Engineer: The target is tRNA threonylcarbamoyladenosine biosynthesis protein TsaE from Schleiferiaceae.

Target sequence: MDGMIQIYSPEEYEKVAEILLTTYKHIKLWLFDGPMGAGKTTFIRALMQKAGVKDVVSSPTFALVNEYERADGEPVYHLDCYRLSGIDEAIQAGIDEIVTSGKWCLIEWPKIIEPLLWGTALLITFEKIDNHRSVLTELKTYE

Starting nanobody, numbered sequentially along the chain: QVQLQESGGGLVQPGGSLRLSCAASGTITSSSPMGWYRQAPGKERELVASINSGGSTRYAESVEGRFTISRDNVKNTLYLQMNSLKPEDTAMYYCRDRVRDSWGQGTQVTVSS

Folding the sequences together gives this model.
């Protein structure tokens, strides 16, 4: 897998999720970019299912931050930054503590919170095409 | 809108200590994530210490255990306590407001044997 994947059916989401989990198992920051409806949330659900993630544990800020538990007891955070008004709101919601925690973070719409990141992240960019989806993966380093 | 001014650099013997200060002025946001960076001659600038809005700190491996970042929100001042200094710590040191991407002009630290 050299960074570009075409997804033509829902079944392919699970296969791609499994490949990415195997390939990038040591990367804690996973960033999901792309237009509304491009499949980011659907893919995140497939990732969490394949990783053995249990039901939601808490949702302290209504769809902004959801905390889940992996089978091994470690937390997983799903952040949807679409409705953030600015970086100050993200800080007030505790996002800078979450993204610096060293725990697995699945972050939709990451651009506004990028100044809070330090380290290597996996950027997964979705593109919606009429009859399928295109997914590009790349590693980014933040300092 | 934020203006940053570093001070406290100088010449010091190996094993010595220095405390750098970074005074913030202008339109100040005391809770901003901040960092100390350094640039040695001929090298790229690197992040050596950071402090987030809640006070949690992280350090580059090369300085962990020797450097301590801290912040005084009343004085709007960021600090870097540098202990057990080594010649490889010689660099221009900069503070940065990581959200606003504002940088100071730098303060020189020279550790000479």
């Amino acid at each position: 897998m050299d960074g570009m994947i075409q997804i033509y059916s829902p079944e392919e989401y699970e296969k791609v999720a499994e490949i990415l989990l195997t390939t990038y198992k040591h990367i804690k920051l996973w960033l999901f970019d792309g237009p509304m409806g491009a499949g980011k949330t659907t893919f995140i659900r497939a990732l969490m299912q394949k990783a053995g993630v249990k039901d939601v544990v808490s949702s302290p800020t209504f769809a902004l931050v959801n905390e889940y538990e992996r089978a091994d007891g470690e937390p997983v955070y799903h952040l949807d930054c679409y409705r953030l008004s600015g970086i100050d709101e993200a800080i007030q919601a505790g996002i800078d503590e979450i993204v610096t925690s060293g725990k697995w973070c699945l972050i939709e719409w990451p651009k506004i919170i990028e100044p809070l990141l330090w380290g290597t992240a996996l950027l997964i960019t979705f593109e919606k095409i009429d009859n399928h989806r295109s997914v590009l993966t790349e590693l980014k380093t933040y300092e | 809108q934020v203006q940053l001014q570093e001070s406290g650099g100088g010449l010091v013997q190996p094993g010595g200590s220095l405390r750098l200060s970074c005074a913030a002025s202008g339109t100040i946001t005391s809770s901003s994530p901040m960092g100390w960076y350094r640039q040695a001659p001929g090298k790229e600038r690197e992040l050596v210490a950071s402090i987030n809005s809640g006070g949690s700190t992280r350090y580059a491996e090369s300085v962990e255990g020797r450097f301590t970042i801290s912040r005084d929100n009343v004085k709007n001042t960021l600090y870097l306590q540098m202990n057990s200094l080594k010649p490889e710590d010689t660099a221009m040191y900069y503070c940065r407001d990581r959200v606003r991407d504002s940088w100071g002009q730098g303060t020189q630290v020279t550790v000479s044997s």

Every structure and binding effect discussed here is computed, not measured.

Is N52Y/S53F in the nanobody likely to strengthen binding?

Analyst: No, it probably weakens it greatly. In the starting CDR2, N52 rests against target D96 and hydrogen-bonds to target E97, while S53 bonds to D96 through both backbone and side chain. The candidate has no reliable pose. Two aromatic rings may be too much for this acidic patch, but their effects cannot be separated.

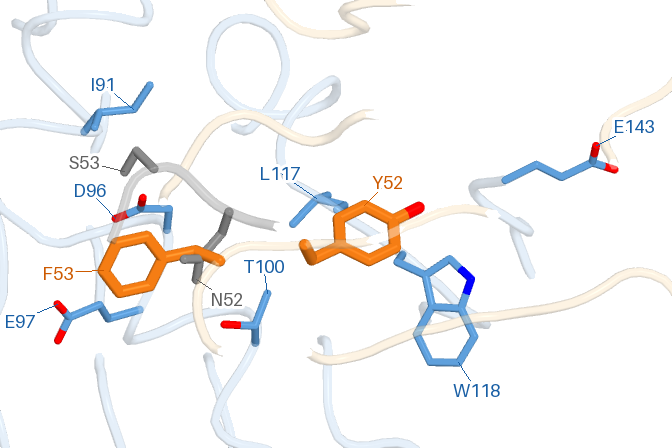
N52Y/S53F near target D96, E97 and T100, with old side chains in gray, new ones in orange and target residues in blue. Here and below, any dashes link polar atoms that lie close in one sampled model; a bond that most other predictions lack is treated as absent in the text.

Engineer: Describe the change in predicted affinity resulting from R96D/R100P.

Analyst: Predicted affinity falls sharply. In CDR3, R96 hydrogen-bonds to the backbone of target E143, while R100 has no stable contact. No dependable placement emerges for the candidate. Aspartate cannot donate arginine's hydrogen bond, and proline could distort the loop even without touching the target.

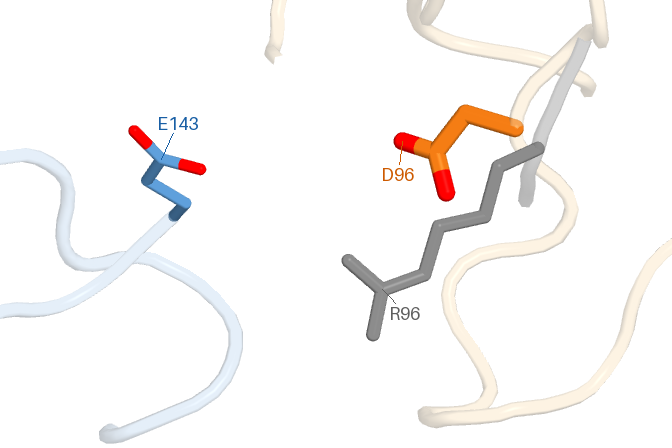
R96D beside target E143, with the variant overlaid on the earlier pose.

Engineer: Classify G54F/S56N as affinity-enhancing, affinity-reducing or neutral.

Analyst: Strongly affinity-reducing, by prediction. In CDR2, G54 grazes target E97 and S56 hydrogen-bonds to it. The new contacts are too uncertain to read. Phenylalanine may crowd a turn that suits glycine, and asparagine may not reproduce the geometry of serine's bond.

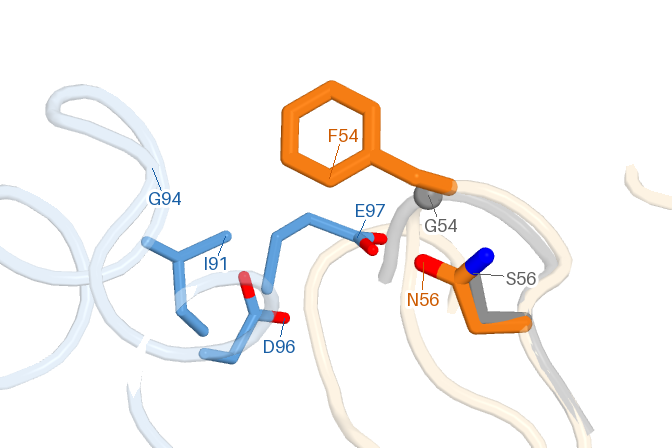
G54F/S56N laid onto the earlier pose, near target D96 and E97.

Engineer: Is R58M/R98E likely to strengthen binding?

Analyst: No, it probably weakens it severely. R58 in CDR2 lies against target W118 and hydrogen-bonds to its backbone, and R98 in CDR3 bonds to the backbone of target L117. The candidate cannot be placed with confidence. Neither new side chain can donate a hydrogen bond to a backbone carbonyl, which plausibly costs both attachments.

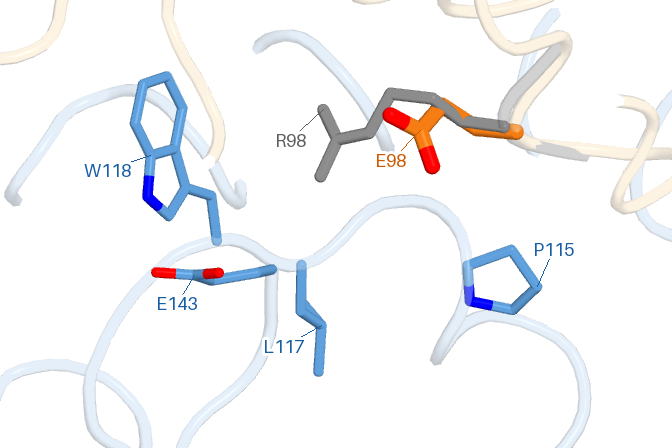
R98E on the earlier pose, with target P115, L117, W118 and E143.

Engineer: How does predicted affinity change with R58K/R96K/R100Y?

Analyst: It drops steeply. Binder R58 and R96 bond to the backbones of target W118 and E143, respectively, while binder R100 has no lasting partner. Lysine keeps the positive charge, so conserving charge at 58 and 96 is apparently not enough in this combination. Without a trustworthy pose, the contacts do not reveal which substitution is responsible.

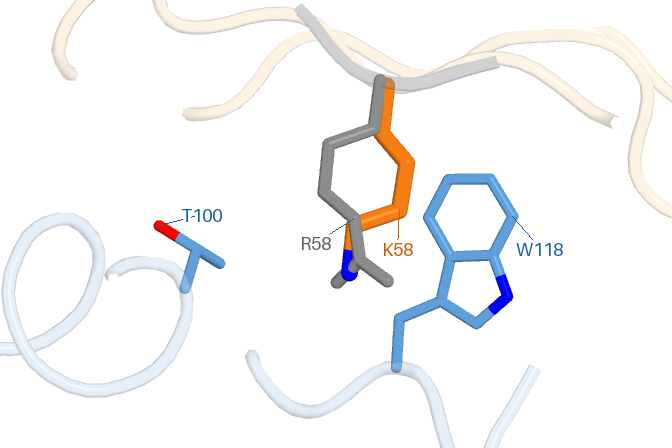
R58K superimposed on the earlier pose, near target T100 and W118.

Engineer: How would you classify S50D/G54A?

Analyst: Affinity-reducing in the prediction. In CDR2, S50 sits against target W118 and G54 brushes target E97. Where the replacements sit is unresolved. A carboxylate beside tryptophan may be costly to bury, and even alanine's methyl group restricts the backbone shapes open to glycine.

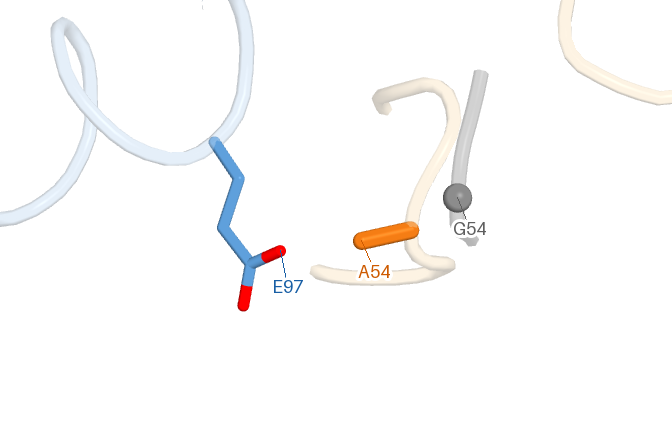
G54A next to target E97.

Engineer: Is R58W/R98E likely to tighten binding?

Analyst: No, it probably makes it much weaker. It removes the arginines that bond to the backbones of target W118 and L117, and no credible pose results. Both candidates containing R98E fare very poorly, suggesting that negative charge is unwelcome there, although each also changes binder position 58.

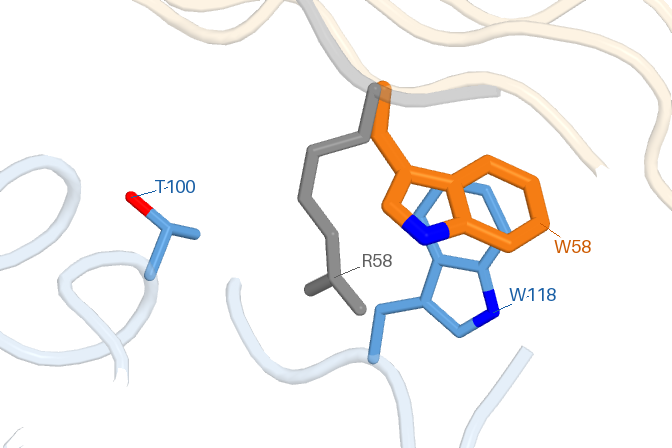
R58W overlaid on the earlier pose, beside target T100 and W118.

Engineer: What happens to predicted affinity with R98K/V99T?

Analyst: It falls. In CDR3, R98 bonds to the backbone of target L117, and V99 makes a hydrophobic contact with target I87. Lysine shortens the first side chain, and threonine replaces a methyl with a hydroxyl in the second. The candidate's placement is uncertain, so the contacts do not settle the cause.

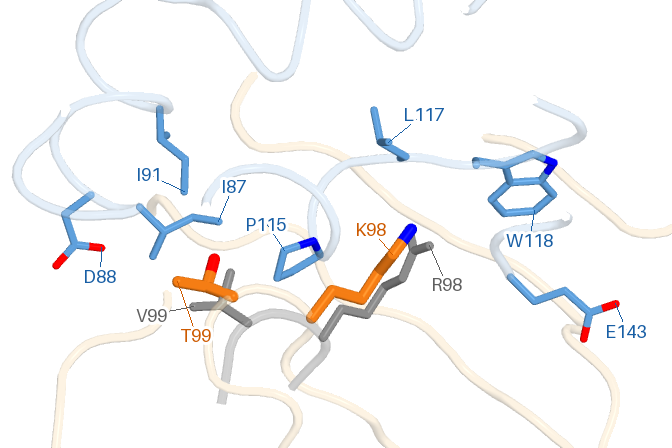
R98K/V99T with target I87, I91, P115 and L117.

Engineer: Is G54R/V99M enhancing, reducing or neutral?

Analyst: It is predicted to be strongly affinity-reducing. Binder G54 only skims target E97, and binder V99 leans on target I87. Arginine might seem a natural partner for E97, but there is no reliable pose to support a salt bridge. Either longer side chain could be hard to accommodate.

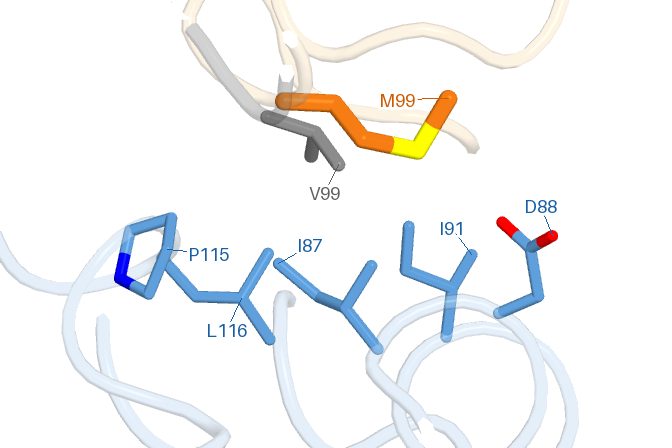
V99M among target I87, I91, P115 and L116.

Engineer: Is R58K/R98K likely to strengthen binding?

Analyst: Yes, likely, and it replaces the starting design as the running best. Binder K58 stays against target W118 but loses the backbone hydrogen bond. Binder K98 keeps the bond to target L117's backbone, adds one to E143's, and rests on P115.

The pose shifts too. S31 in CDR1 now meets target I91 and D96, hydrogen-bonding to the latter. Binder L47 and S50 stop packing against W118, and binder N52 leaves D96. The shorter donors may suit this stretch of target backbone, but each lysine also appears in an earlier losing candidate, so the credit belongs to the pair.

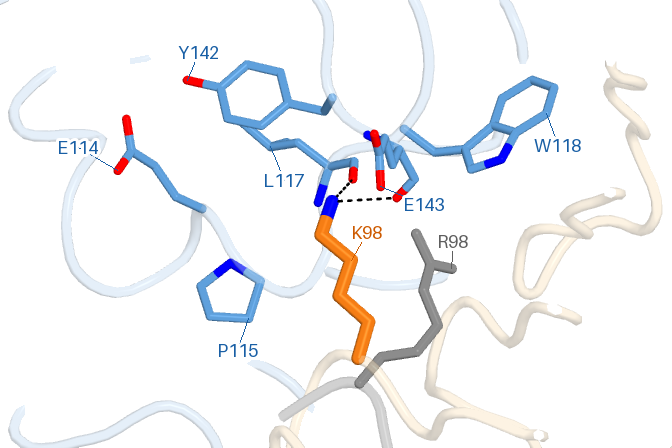
R98K with target P115, L117, W118 and E143.

Engineer: With both lysines carried forward, describe the predicted effect of Y59F/V99T.

Analyst: Predicted affinity falls a long way. In the running best, Y59 in CDR2 has no consistent target contact, while binder V99 touches target I87 and P115. The candidate has no convincing pose. Losing the tyrosine hydroxyl could affect the nanobody's own structure, but the contacts do not explain so large a loss.

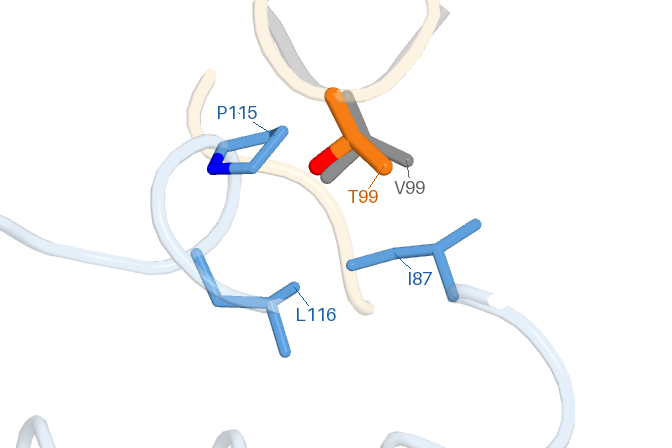
V99T near target I87, P115 and L116.

Engineer: Classify I51L/S53G.

Analyst: Strongly affinity-reducing, as modelled. In CDR2, I51 makes only glancing contact with target W118, and S53 now hydrogen-bonds to target T100. The new arrangement is unresolved. Glycine removes the hydroxyl and may loosen the loop, while leucine's different branching could disturb its support.

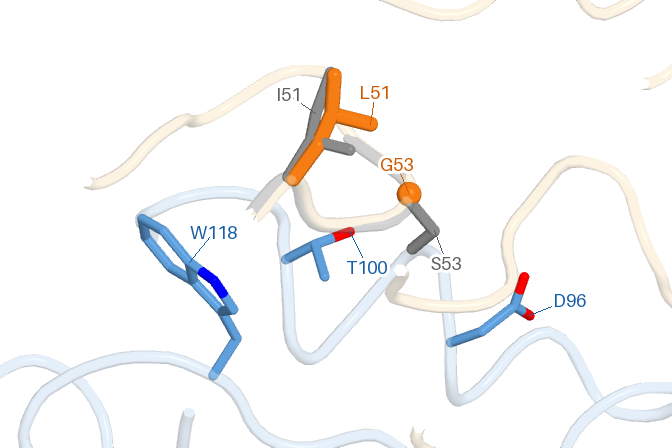
I51L/S53G laid onto the earlier pose, with target D96, T100 and W118.

Engineer: Is S30D/S56T/V99T likely to improve binding?

Analyst: No, it probably weakens it. Position 30 in CDR1 goes from no stable contact to brushing target Q92. Binder T56 trades serine's contact with target W118 for a faint one with E97, and binder T99 keeps target I87 but loses P115.

In the shifted pose, binder N52 and S53 gain hydrogen bonds to target T100 and D96, respectively, while binder S31 loses its hold on I91 and D96. The new bonds apparently do not repay the losses.

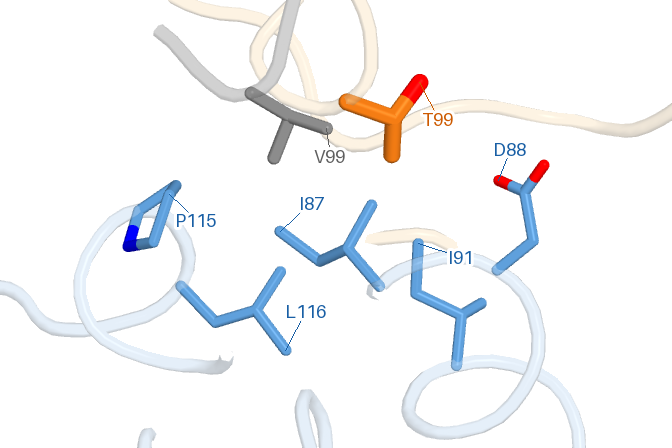
V99T beside target I87, I91 and P115.

Engineer: Describe the change in predicted affinity from N52Y/S56T/V99T.

Analyst: Predicted affinity holds about steady, so the running best stays. Binder Y52 lies against target D96 and T100, where asparagine meets T100 and W118. Binder T56 gives up W118 for backbone and side-chain hydrogen bonds to target E97. Binder T99 keeps target I87 and exchanges P115 for I91.

As the pose moves, binder P33 gains I91, L47 regains W118, and the S53 backbone bonds to D96. Binder S31 loses D96, and S50 loses a hydrogen bond to W118. The gains and losses seem to cancel.

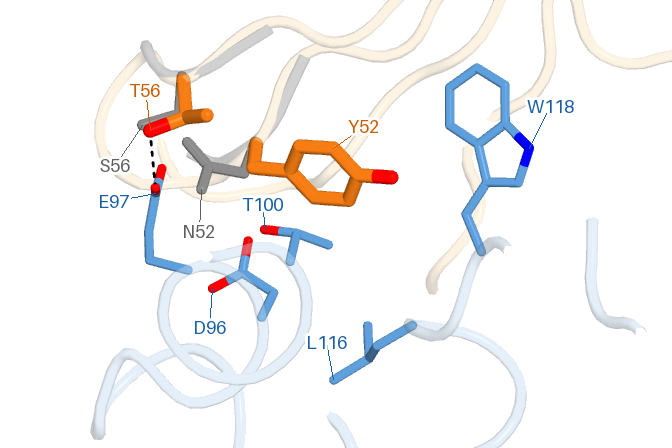
N52Y/S56T near target D96, E97, T100 and W118, with the old binder overlaid on the new pose.

Engineer: Which class does S32D/V99D fall into?

Analyst: Affinity-reducing, by a large predicted margin. S32 in CDR1 has no steady partner, whereas binder V99 sits against target I87 and P115. No pose is dependable, but placing a charge against those nonpolar residues is a plausible penalty. S32D may contribute too.

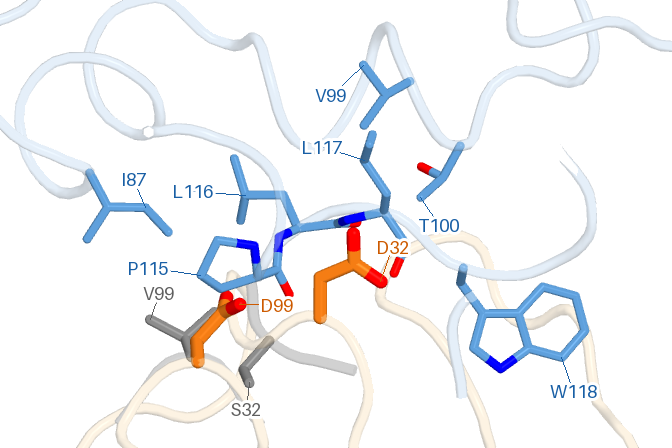
S32D/V99D on the earlier pose, with target I87, P115 and L116.

Engineer: Is P33V/N52Y/V99T likely to strengthen binding?

Analyst: Yes, likely by a wide margin, making it the running best. In CDR1, P33 touches only target L116, whereas V33 reaches I91, D96 and L116. Binder Y52 keeps target T100 and swaps W118 for D96, and binder T99 moves from target I87 and P115 to I91.

The pose shifts, drawing in the framework: Y37 meets target E143, while L47 rests on W118 and bonds to E143 through its own backbone. Binder S31 lets go of I91 and D96.

Valine's branched side chain may fit well between target I91 and L116. The neutral N52Y/S56T/V99T candidate points toward P33V as important, but it also differs at position 56, so the effect is not isolated.

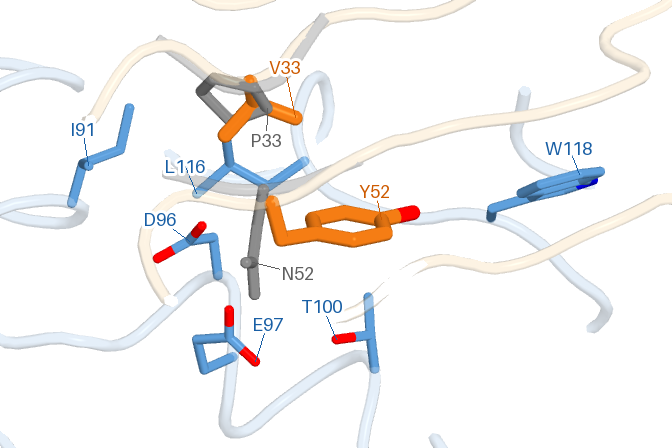
P33V/N52Y with target I91, D96, T100 and L116, the old binder laid onto the new pose.

Engineer: Which design is best overall?

Analyst: The one carrying P33V/N52Y/R58K/R98K/V99T. It is predicted to bind far better than the start, and its modelled interface is confident.

Final sequence: QVQLQESGGGLVQPGGSLRLSCAASGTITSSSVMGWYRQAPGKERELVASIYSGGSTKYAESVEGRFTISRDNVKNTLYLQMNSLKPEDTAMYYCRDKTRDSWGQGTQVTVSS

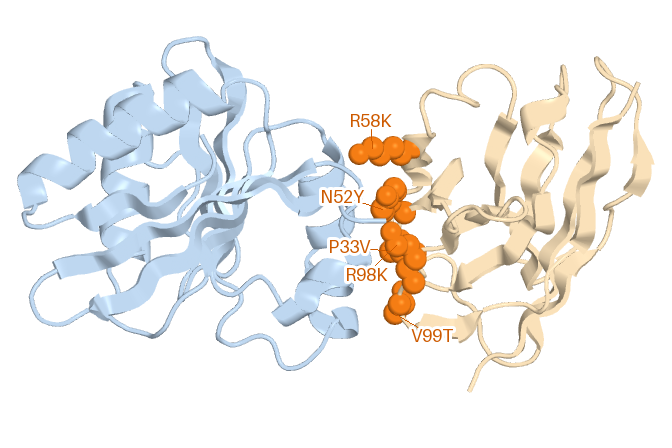
The whole final complex, with the target in pale blue, the binder in pale orange and side chains that differ from the start as orange spheres.

Engineer: What does this target want from a binder?

Analyst: The predictions favor compact side chains on the target's hydrophobic helical surface, with binder V33 against I91 and L116, and T99 against I91. Threonine is not favored in every setting, since it also appears in neutral and losing candidates.

At target D96 and E97, they favor a small, hydrogen-bonding CDR2 turn, made of S53, G54, G55 and S56. Beside it, binder Y52 can cover target D96 and T100.

Around target W118 and E143, they favor packing from binder Y37, L47, S50 and A60, together with two lysines. In the final model, K58 bonds to the target backbone at W118, and K98 does so at P115.

They disfavor combinations that put acidic residues at binder positions 50, 96, 98 or 99, replace S53 or G54, or remove the positive charge at 58. Those substitutions all come with others, so each warning is an inference, and a substitution is best judged alongside its partners.